Client: My target is a VapC family toxin from a type II toxin-antitoxin system of Sphaerotilaceae.

Its sequence is: MNVLTLDASAAAAWLLPDEASDAADLLYQQVLGQQTRLQAPGLWSWEVGNLLRMAARRGRLSDADCTQAIAQLGRAQVQLEGPPDEARMQTTLTLARQAVLTYYDASYLEQALRTGTGLATKDSALRQAALRAGVPCIPL

My starting binder is a nanobody, numbered sequentially along its chain: EVQLVESGGGLVQAGGSLRLSCAASGSIGSIINMGWYRQAPGKQRVVVASIFSGGLIIYSNSVKGRFTISRDNAKNTVYLQMNSLKPEDTAVYYCWLVDENDNQYWGQGTQVTVSS

The two are predicted to dock like this:
Amino acid sequence: MNVLTLDASAAAAWLLPDEASDAADLLYQQVLGQQTRLQAPGLWSWEVGNLLRMAARRGRLSDADCTQAIAQLGRAQVQLEGPPDEARMQTTLTLARQAVLTYYDASYLEQALRTGTGLATKDSALRQAALRAGVPCIPL
Amino acid sequence: EVQLVESGGGLVQAGGSLRLSCAASGSIGSIINMGWYRQAPGKQRVVVASIFSGGLIIYSNSVKGRFTISRDNAKNTVYLQMNSLKPEDTAVYYCWLVDENDNQYWGQGTQVTVSS
Repeated sequence: MNVLTLDASAAAAWLLPDEASDAADLLYQQVLGQQTRLQAPGLWSWEVGNLLRMAARRGRLSDADCTQAIAQLGRAQVQLEGPPDEARMQTTLTLARQAVLTYYDASYLEQALRTGTGLATKDSALRQAALRAGVPCIPL
Repeated sequence: EVQLVESGGGLVQAGGSLRLSCAASGSIGSIINMGWYRQAPGKQRVVVASIFSGGLIIYSNSVKGRFTISRDNAKNTVYLQMNSLKPEDTAVYYCWLVDENDNQYWGQGTQVTVSS
């Protein structure tokens, strides 16, 4: 069983038709087939919700599309971590500084490092920081 | 140009200890991050421990409290002290480093086998 940490940009590849790719579709099928399990910080759910809201405001998705997108995300069964304790917050803040990331992006990298997983992201800054930290990034 | 030479792997009984070393040679003045990976048979390579240039150290939960990563800047060497070894720790262990230009270097790997 492969476990991956995923950010909101990776989910966008499943939810927004103009961001789709064969690699993202393969990952989604691996998740539905239980070959891969997904995890993320709790932050992820908030970021994805905002992604859907912004896409709807920009006319990229209808309201019905957003409802279907939430169901599609539910089928992926992304395991969300609860809020960090003080020690994890301190580590994440230090990592953000040393890796030159936002705190939000560092939260994804911190989880991947702490749990020993790869990372699924389309964000170039996070991918570069993951490379520098030795965290494998899945093609998307 | 940069070459990584790993040593210290081997066969050990559960509960035992090993110390892995990885020495970097060549043009090495700009190394920013160093670490260790492992790959168990039939599984993906996973990060075990990382040292960042600013001194931050992150361990995966699977080894935290049992493994200690360290570096010797004078020798351009990274170490992994592995205590309380378990059969689940059986894997090929790779050292890695990244220089300031984002060139990534990997060692050839050293086998660690933990018998019950």

Where does it sit?

Consultant: On a mostly helical patch. Its CDR2 loop covers the target's Leu95, Gln98 and Leu113, CDR1 and CDR3 meet the target around Arg132, and the framework touches neighboring loops. These structures and all effects on binding are a prediction model's presumably reasonable guesses, not measurements.

Client: The first trial pairs N33E with Q104A. In CDR1, Asn33 hydrogen-bonds to the backbone of the target's Arg132; in CDR3, Gln104 grazes the target's Leu131. Would the pair hurt the binder's grip?

Consultant: Yes, predicted binding weakens sharply, so the starting design remains the reference, our best so far. No reliable pose emerges. Losing the hydrogen bond may matter, but neither mutation can be singled out.

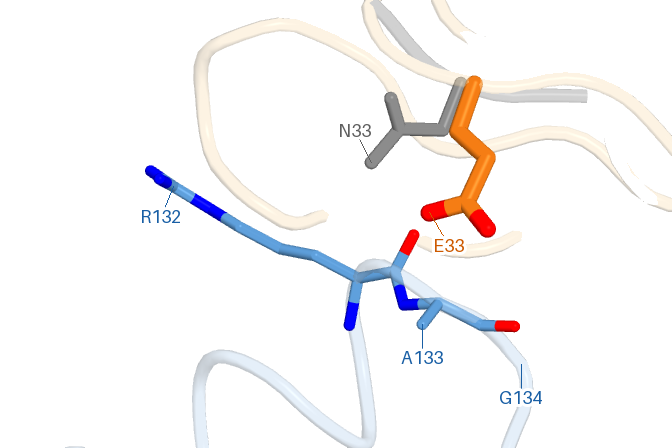
N33E laid onto the earlier pose near the target's Arg132, Ala133 and Gly134, with the old side chain gray, the new one orange and target residues blue. Each close-up shows one of several predicted models, with close polar atoms joined by dashes; only those that persist from model to model count as bonds in the text.

Client: Tyr59 in CDR2 only brushes the target's Leu113 and Arg114. How would Y59W change the interaction?

Consultant: It is predicted to weaken it greatly, leaving no dependable pose. Tyrosine's faint contacts don't explain so large a loss.

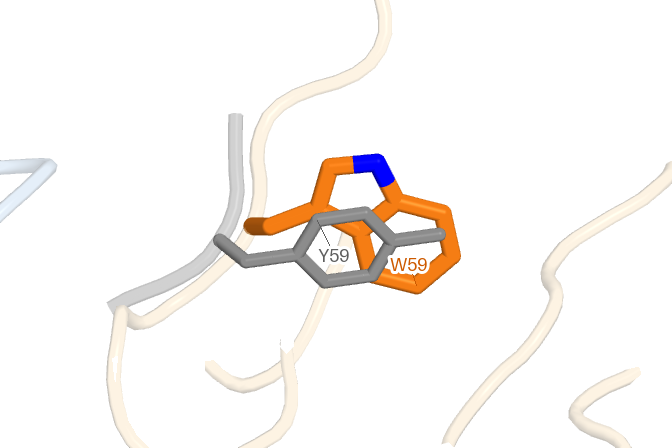
Y59W, with no target residue near enough to be drawn.

Client: The binder's Ile32 rests against the target's Arg132, and Ile58 against the target's Thr91 and Leu113. Would I32V with I58L make a stronger or a weaker candidate?

Consultant: Much weaker, the prediction suggests, and its placement is uncertain. Both mutations keep hydrophobic side chains, so size or branching probably matters, though either could be responsible.

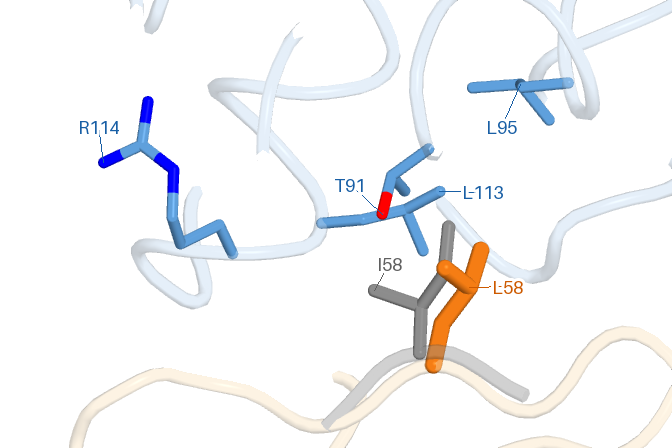
I58L beside the target's Thr91, Leu95, Leu113 and Arg114.

Client: Trp96 in CDR3 lies against the target's Arg132, Ala133 and Gly134. Explain whether W96Y gains or loses affinity.

Consultant: It gains predicted affinity and becomes the reference. Tyrosine gives up Arg132 but still covers Ala133 and Gly134, adding a hydrogen bond to Ala133's backbone. A ring with a polar tip seems to suit this exposed backbone. Elsewhere, the binder's Phe52 and Leu56 pick up the target's Gln98, while its Asp102 loses a hydrogen bond to the target's Gln128.

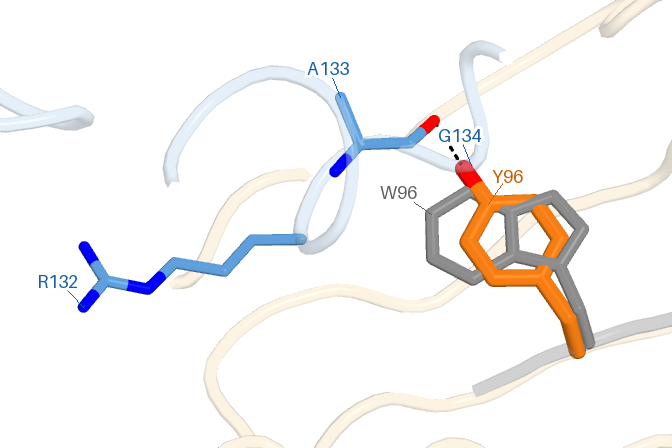
W96Y beside the target's Arg132, Ala133 and Gly134.

Client: Ser53 in CDR2 hardly reaches the target's Gln98. Quick question: does S53P improve binding?

Consultant: Yes, predicted binding goes up, and Pro53 joins the reference. It too only skims Gln98, but the binder's Gly55 gains a backbone hydrogen bond to that residue as Phe52 loses touch with it. Proline restricts the backbone, so it may hold the loop in a helpful shape.

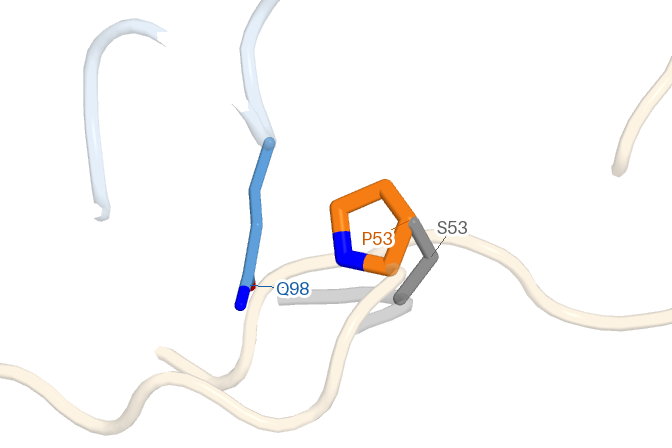
S53P beside the target's Gln98.

Client: Leu56 in CDR2 leans on the target's Thr94 and Leu95, and its backbone hydrogen-bonds to the target's Gln98. Is L56A an upgrade?

Consultant: No, it's a large predicted downgrade, without a trustworthy pose. Alanine is probably too short to cover that hydrophobic surface.

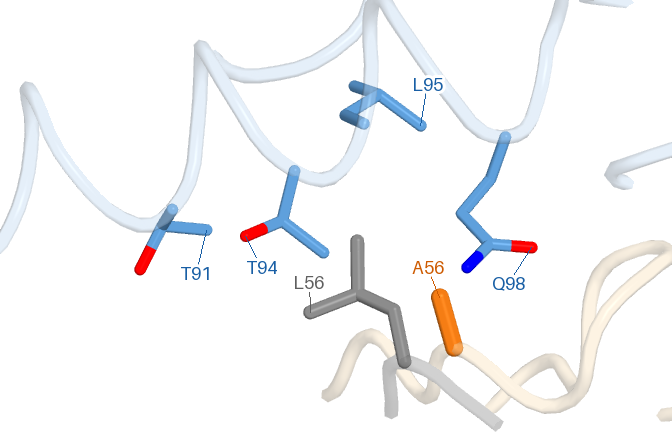
L56A beside the target's Thr91, Thr94, Leu95 and Gln98.

Client: Met34 in CDR1 has no consistent target contact, while Gly54 in CDR2 hydrogen-bonds through its backbone to the target's Gln98. Would M34S with G54Q hurt the grip?

Consultant: No, it is expected to improve, and both mutations enter the reference. Gln54 keeps the backbone bond, nestles against Gln98 and hydrogen-bonds to the target's Arg97. The binder's Phe52 regains Gln98, and framework Gln44 reaches the target's Asn2 and Val3. Glutamine's long polar side chain is a plausible cause, but Ser34, despite lacking steady contact, could contribute indirectly.

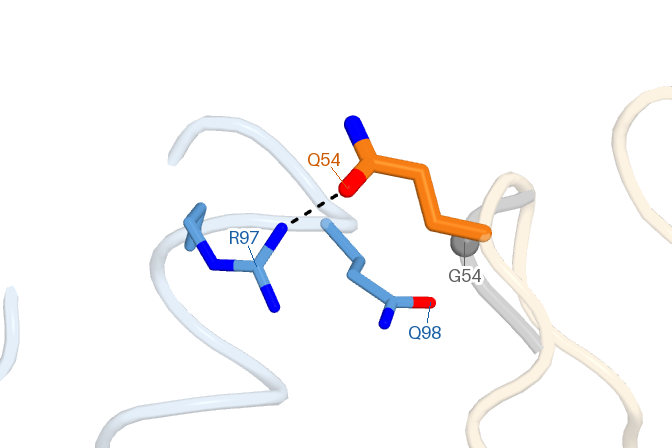
G54Q beside the target's Arg97 and Gln98.

Client: Ser50 in CDR2 lightly touches the target's Leu113 and Ala133. How would S50D change the interaction?

Consultant: It would weaken the modelled interaction severely, with no convincing pose. Burying a charge beside two nonpolar side chains is probably costly.

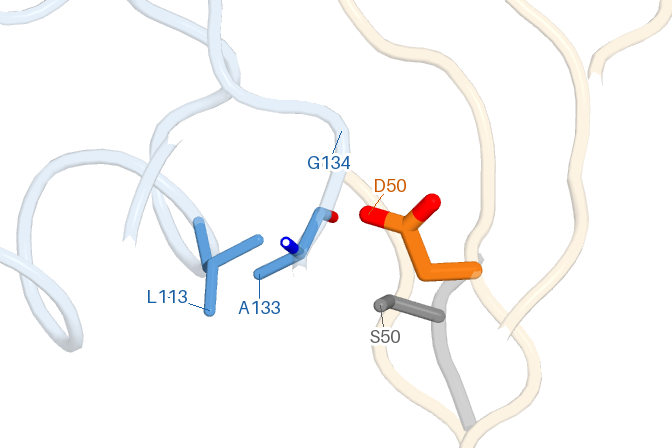
S50D beside the target's Leu113, Ala133 and Gly134.

Client: Would S50M, replacing that same lightly touching serine, be a stronger or a weaker candidate?

Consultant: Weaker than the reference, it seems from the prediction. Methionine presses on the target's Ala133, and the binder's Asn33 and Tyr37 gain hydrogen bonds to nearby target backbone, but its Gln44 and Val47 lose contacts. The extra bulk may shift the binder.

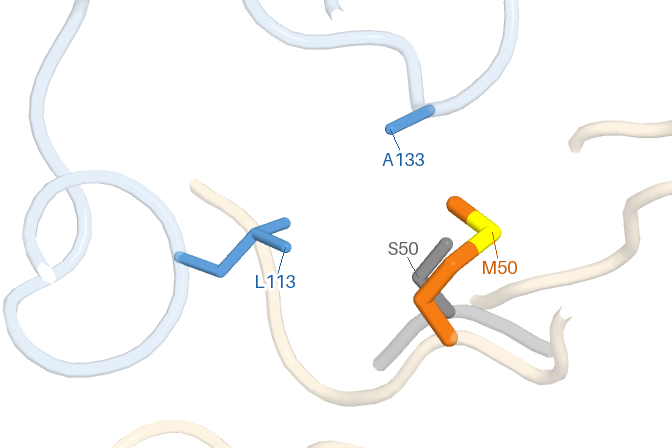
S50M beside the target's Leu113 and Ala133.

Client: Phe52 in CDR2 sits among the target's Leu95, Gln98, Ala99, Leu113 and Ala133. Does F52Y gain or lose affinity?

Consultant: It loses a great deal of predicted affinity. Tyrosine keeps only Leu95 and Gln98, and the binder's Gln54 and Gly55 lose their backbone bonds to Gln98. This largely hydrophobic pocket apparently cannot take a hydroxyl without displacing the loop.

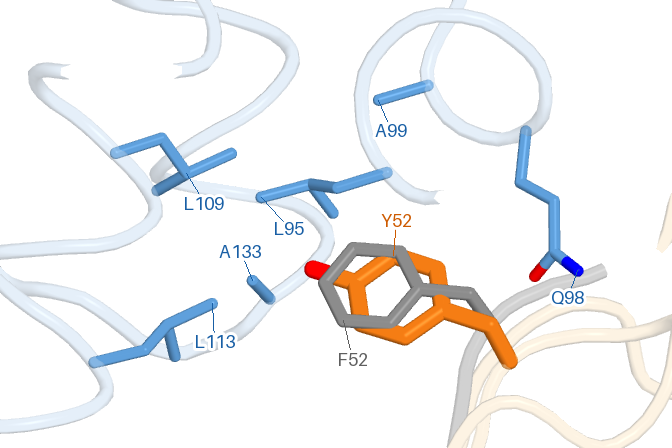
F52Y among the target's Leu95, Gln98, Ala99, Leu109, Leu113 and Ala133.

Client: The binder's Leu56 still covers the target's Thr94 and Leu95, with a backbone bond to Gln98. Is L56T an upgrade over the reference?

Consultant: No, it's a steep computed downgrade. Threonine touches Thr94 and hydrogen-bonds to Gln98, but loses Leu95. As with alanine, the likely problem is too little hydrophobic reach.

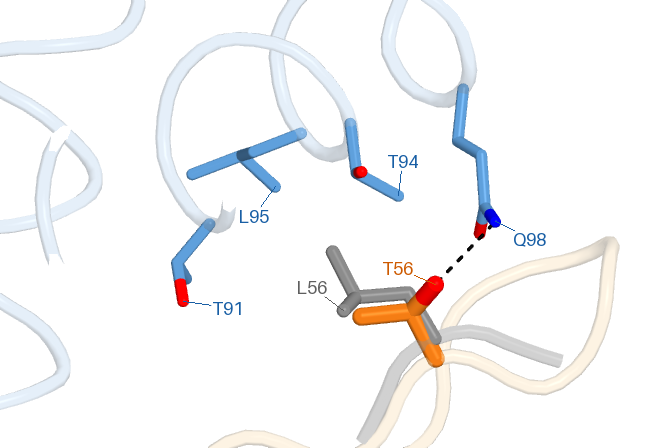
L56T beside the target's Thr91, Thr94, Leu95 and Gln98.

Client: Asp102 in CDR3 forms a salt bridge with the target's Arg132. Would D102E hurt the grip?

Consultant: No, predicted binding holds about steady, and the reference keeps Asp102. Glutamate makes the same salt bridge, suggesting that charge matters more than length.

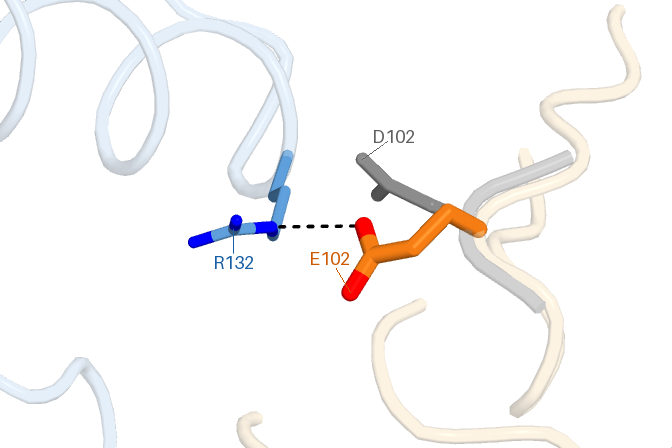
D102E beside the target's Arg132.

Client: The binder's Pro53 now rests against the target's Gln98. How would P53K change the interaction?

Consultant: It is expected to weaken it. Lysine finds no lasting contact, and framework Val47 comes away from the target's Leu113 and Val135. Like serine, lysine lacks the rigidity that may make proline useful here.

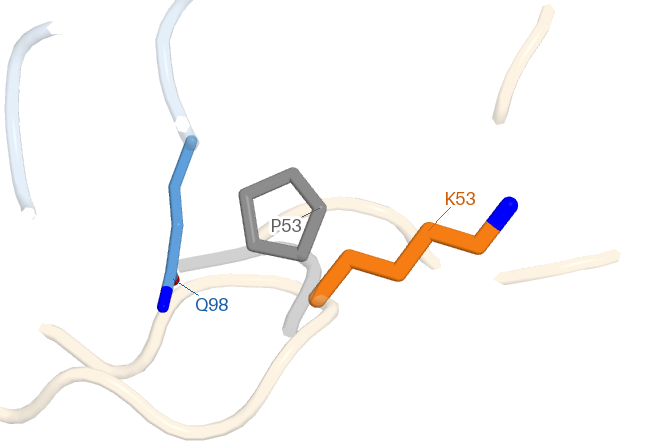
P53K beside the target's Gln98.

Client: The binder's Tyr96 covers the target's Ala133 and Gly134 and hydrogen-bonds to Ala133's backbone. Would Y96R be stronger or weaker?

Consultant: Far weaker, by prediction. Arginine still touches Gly134, but bonds instead to the backbone of the target's Leu131 and Arg132. The binder's Tyr37 and Gln104 gain contacts while its Gln44 and Val46 lose theirs. The new bonds apparently cannot replace the ring's fit.

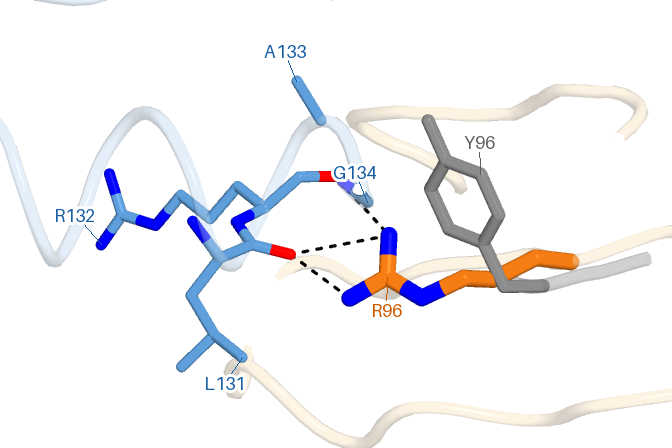
Y96R beside the target's Leu131, Arg132, Ala133 and Gly134.

Client: D102W replaces the aspartate paired with the target's Arg132. Explain whether it gains or loses affinity.

Consultant: It loses modelled affinity. Tryptophan lies against Arg132 but cannot form the salt bridge. Since glutamate is tolerated, the missing negative charge is the likely cause.

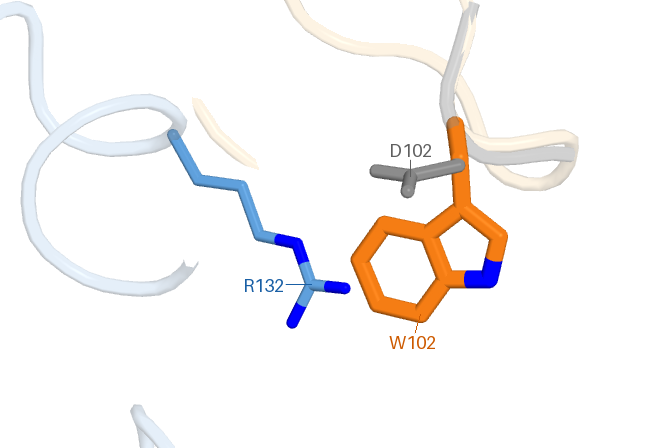
D102W beside the target's Arg132.

Client: The binder's Tyr59 still just grazes the target's Leu113 and Arg114. Does Y59R make it bind better?

Consultant: No, it is predicted to bind worse. Arginine grazes the same residues, and the binder's Gln44 shifts its hydrogen bond from the target's Val3 to Asn2. As with tryptophan here, the contacts offer no clear explanation.

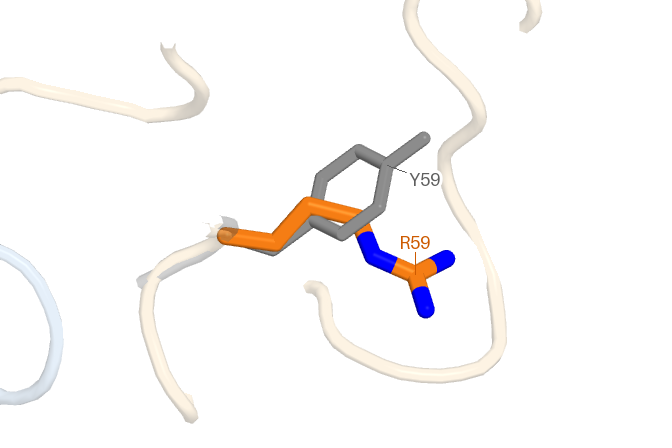
Y59R, with no target residue close enough to show.

Client: Y96Q replaces the ring lying on the target's Ala133 and Gly134. Is that an upgrade?

Consultant: No, it's a major predicted downgrade. Glutamine hydrogen-bonds to the backbone of the target's Leu131 but loses tyrosine's contacts, although the binder's Tyr37 picks up Ala133 and Gly134. Together with arginine and tryptophan, this suggests the position does best with both a ring and a hydrogen bond.

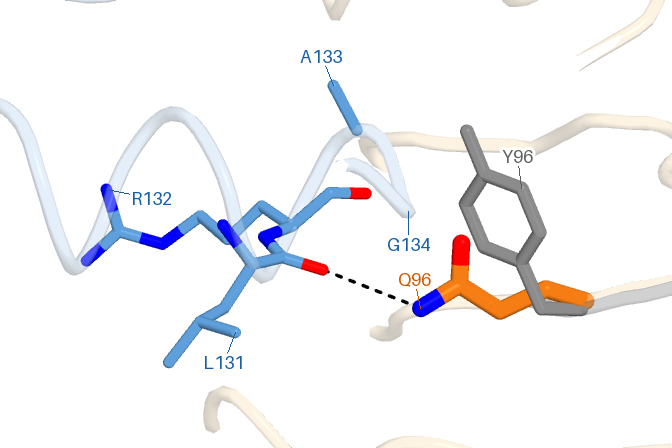
Y96Q beside the target's Leu131, Arg132, Ala133 and Gly134.

Client: Which design comes out best overall?

Consultant: The one carrying M34S, S53P, G54Q and W96Y. Its predicted binding is far better than the starting design's, and its interface is modelled with confidence.

Its sequence is: EVQLVESGGGLVQAGGSLRLSCAASGSIGSIINSGWYRQAPGKQRVVVASIFPQGLIIYSNSVKGRFTISRDNAKNTVYLQMNSLKPEDTAVYYCYLVDENDNQYWGQGTQVTVSS

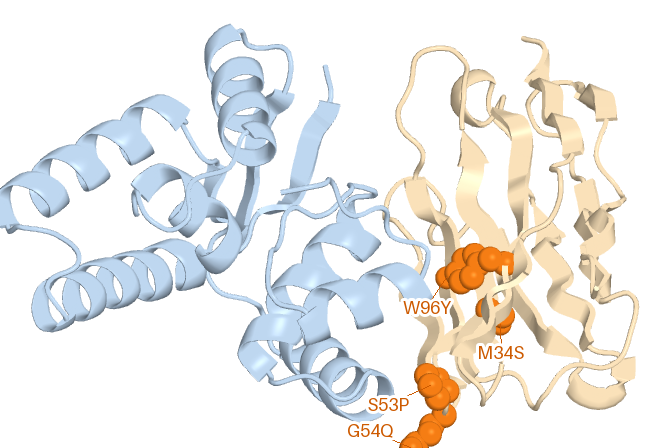
The whole final complex, with the target pale blue, the binder pale orange and side chains that differ from the start as orange spheres.

Client: So what does this target want from a binder?

Consultant: The predictions favor closely fitting hydrophobic side chains in CDR2, with Phe52, Leu56 and Ile58 covering the patch around the target's Leu95 and Leu113. Between them, they favor a rigid Pro53 and backbone hydrogen bonds from binder positions 54 to 56 to the target's Gln98. Polar Gln54 also reaches the target's Arg97, though its benefit cannot be separated from Ser34's.

In CDR3, they favor tyrosine at 96 against the target's Ala133 and Gly134, and either acidic residue at 102 for the target's Arg132, which the binder's Asn33 and Val98 also touch. Framework Gln44, Val46, Val47 and Asn61 extend the interface.

They disfavor charge or bulk at binder position 50, a hydroxyl at 52, lysine at 53, shorter side chains at 56, tryptophan or arginine at 59, and losing the ring at 96 or the charge at 102. Even conservative swaps deserve caution, given the large predicted loss from I32V and I58L together.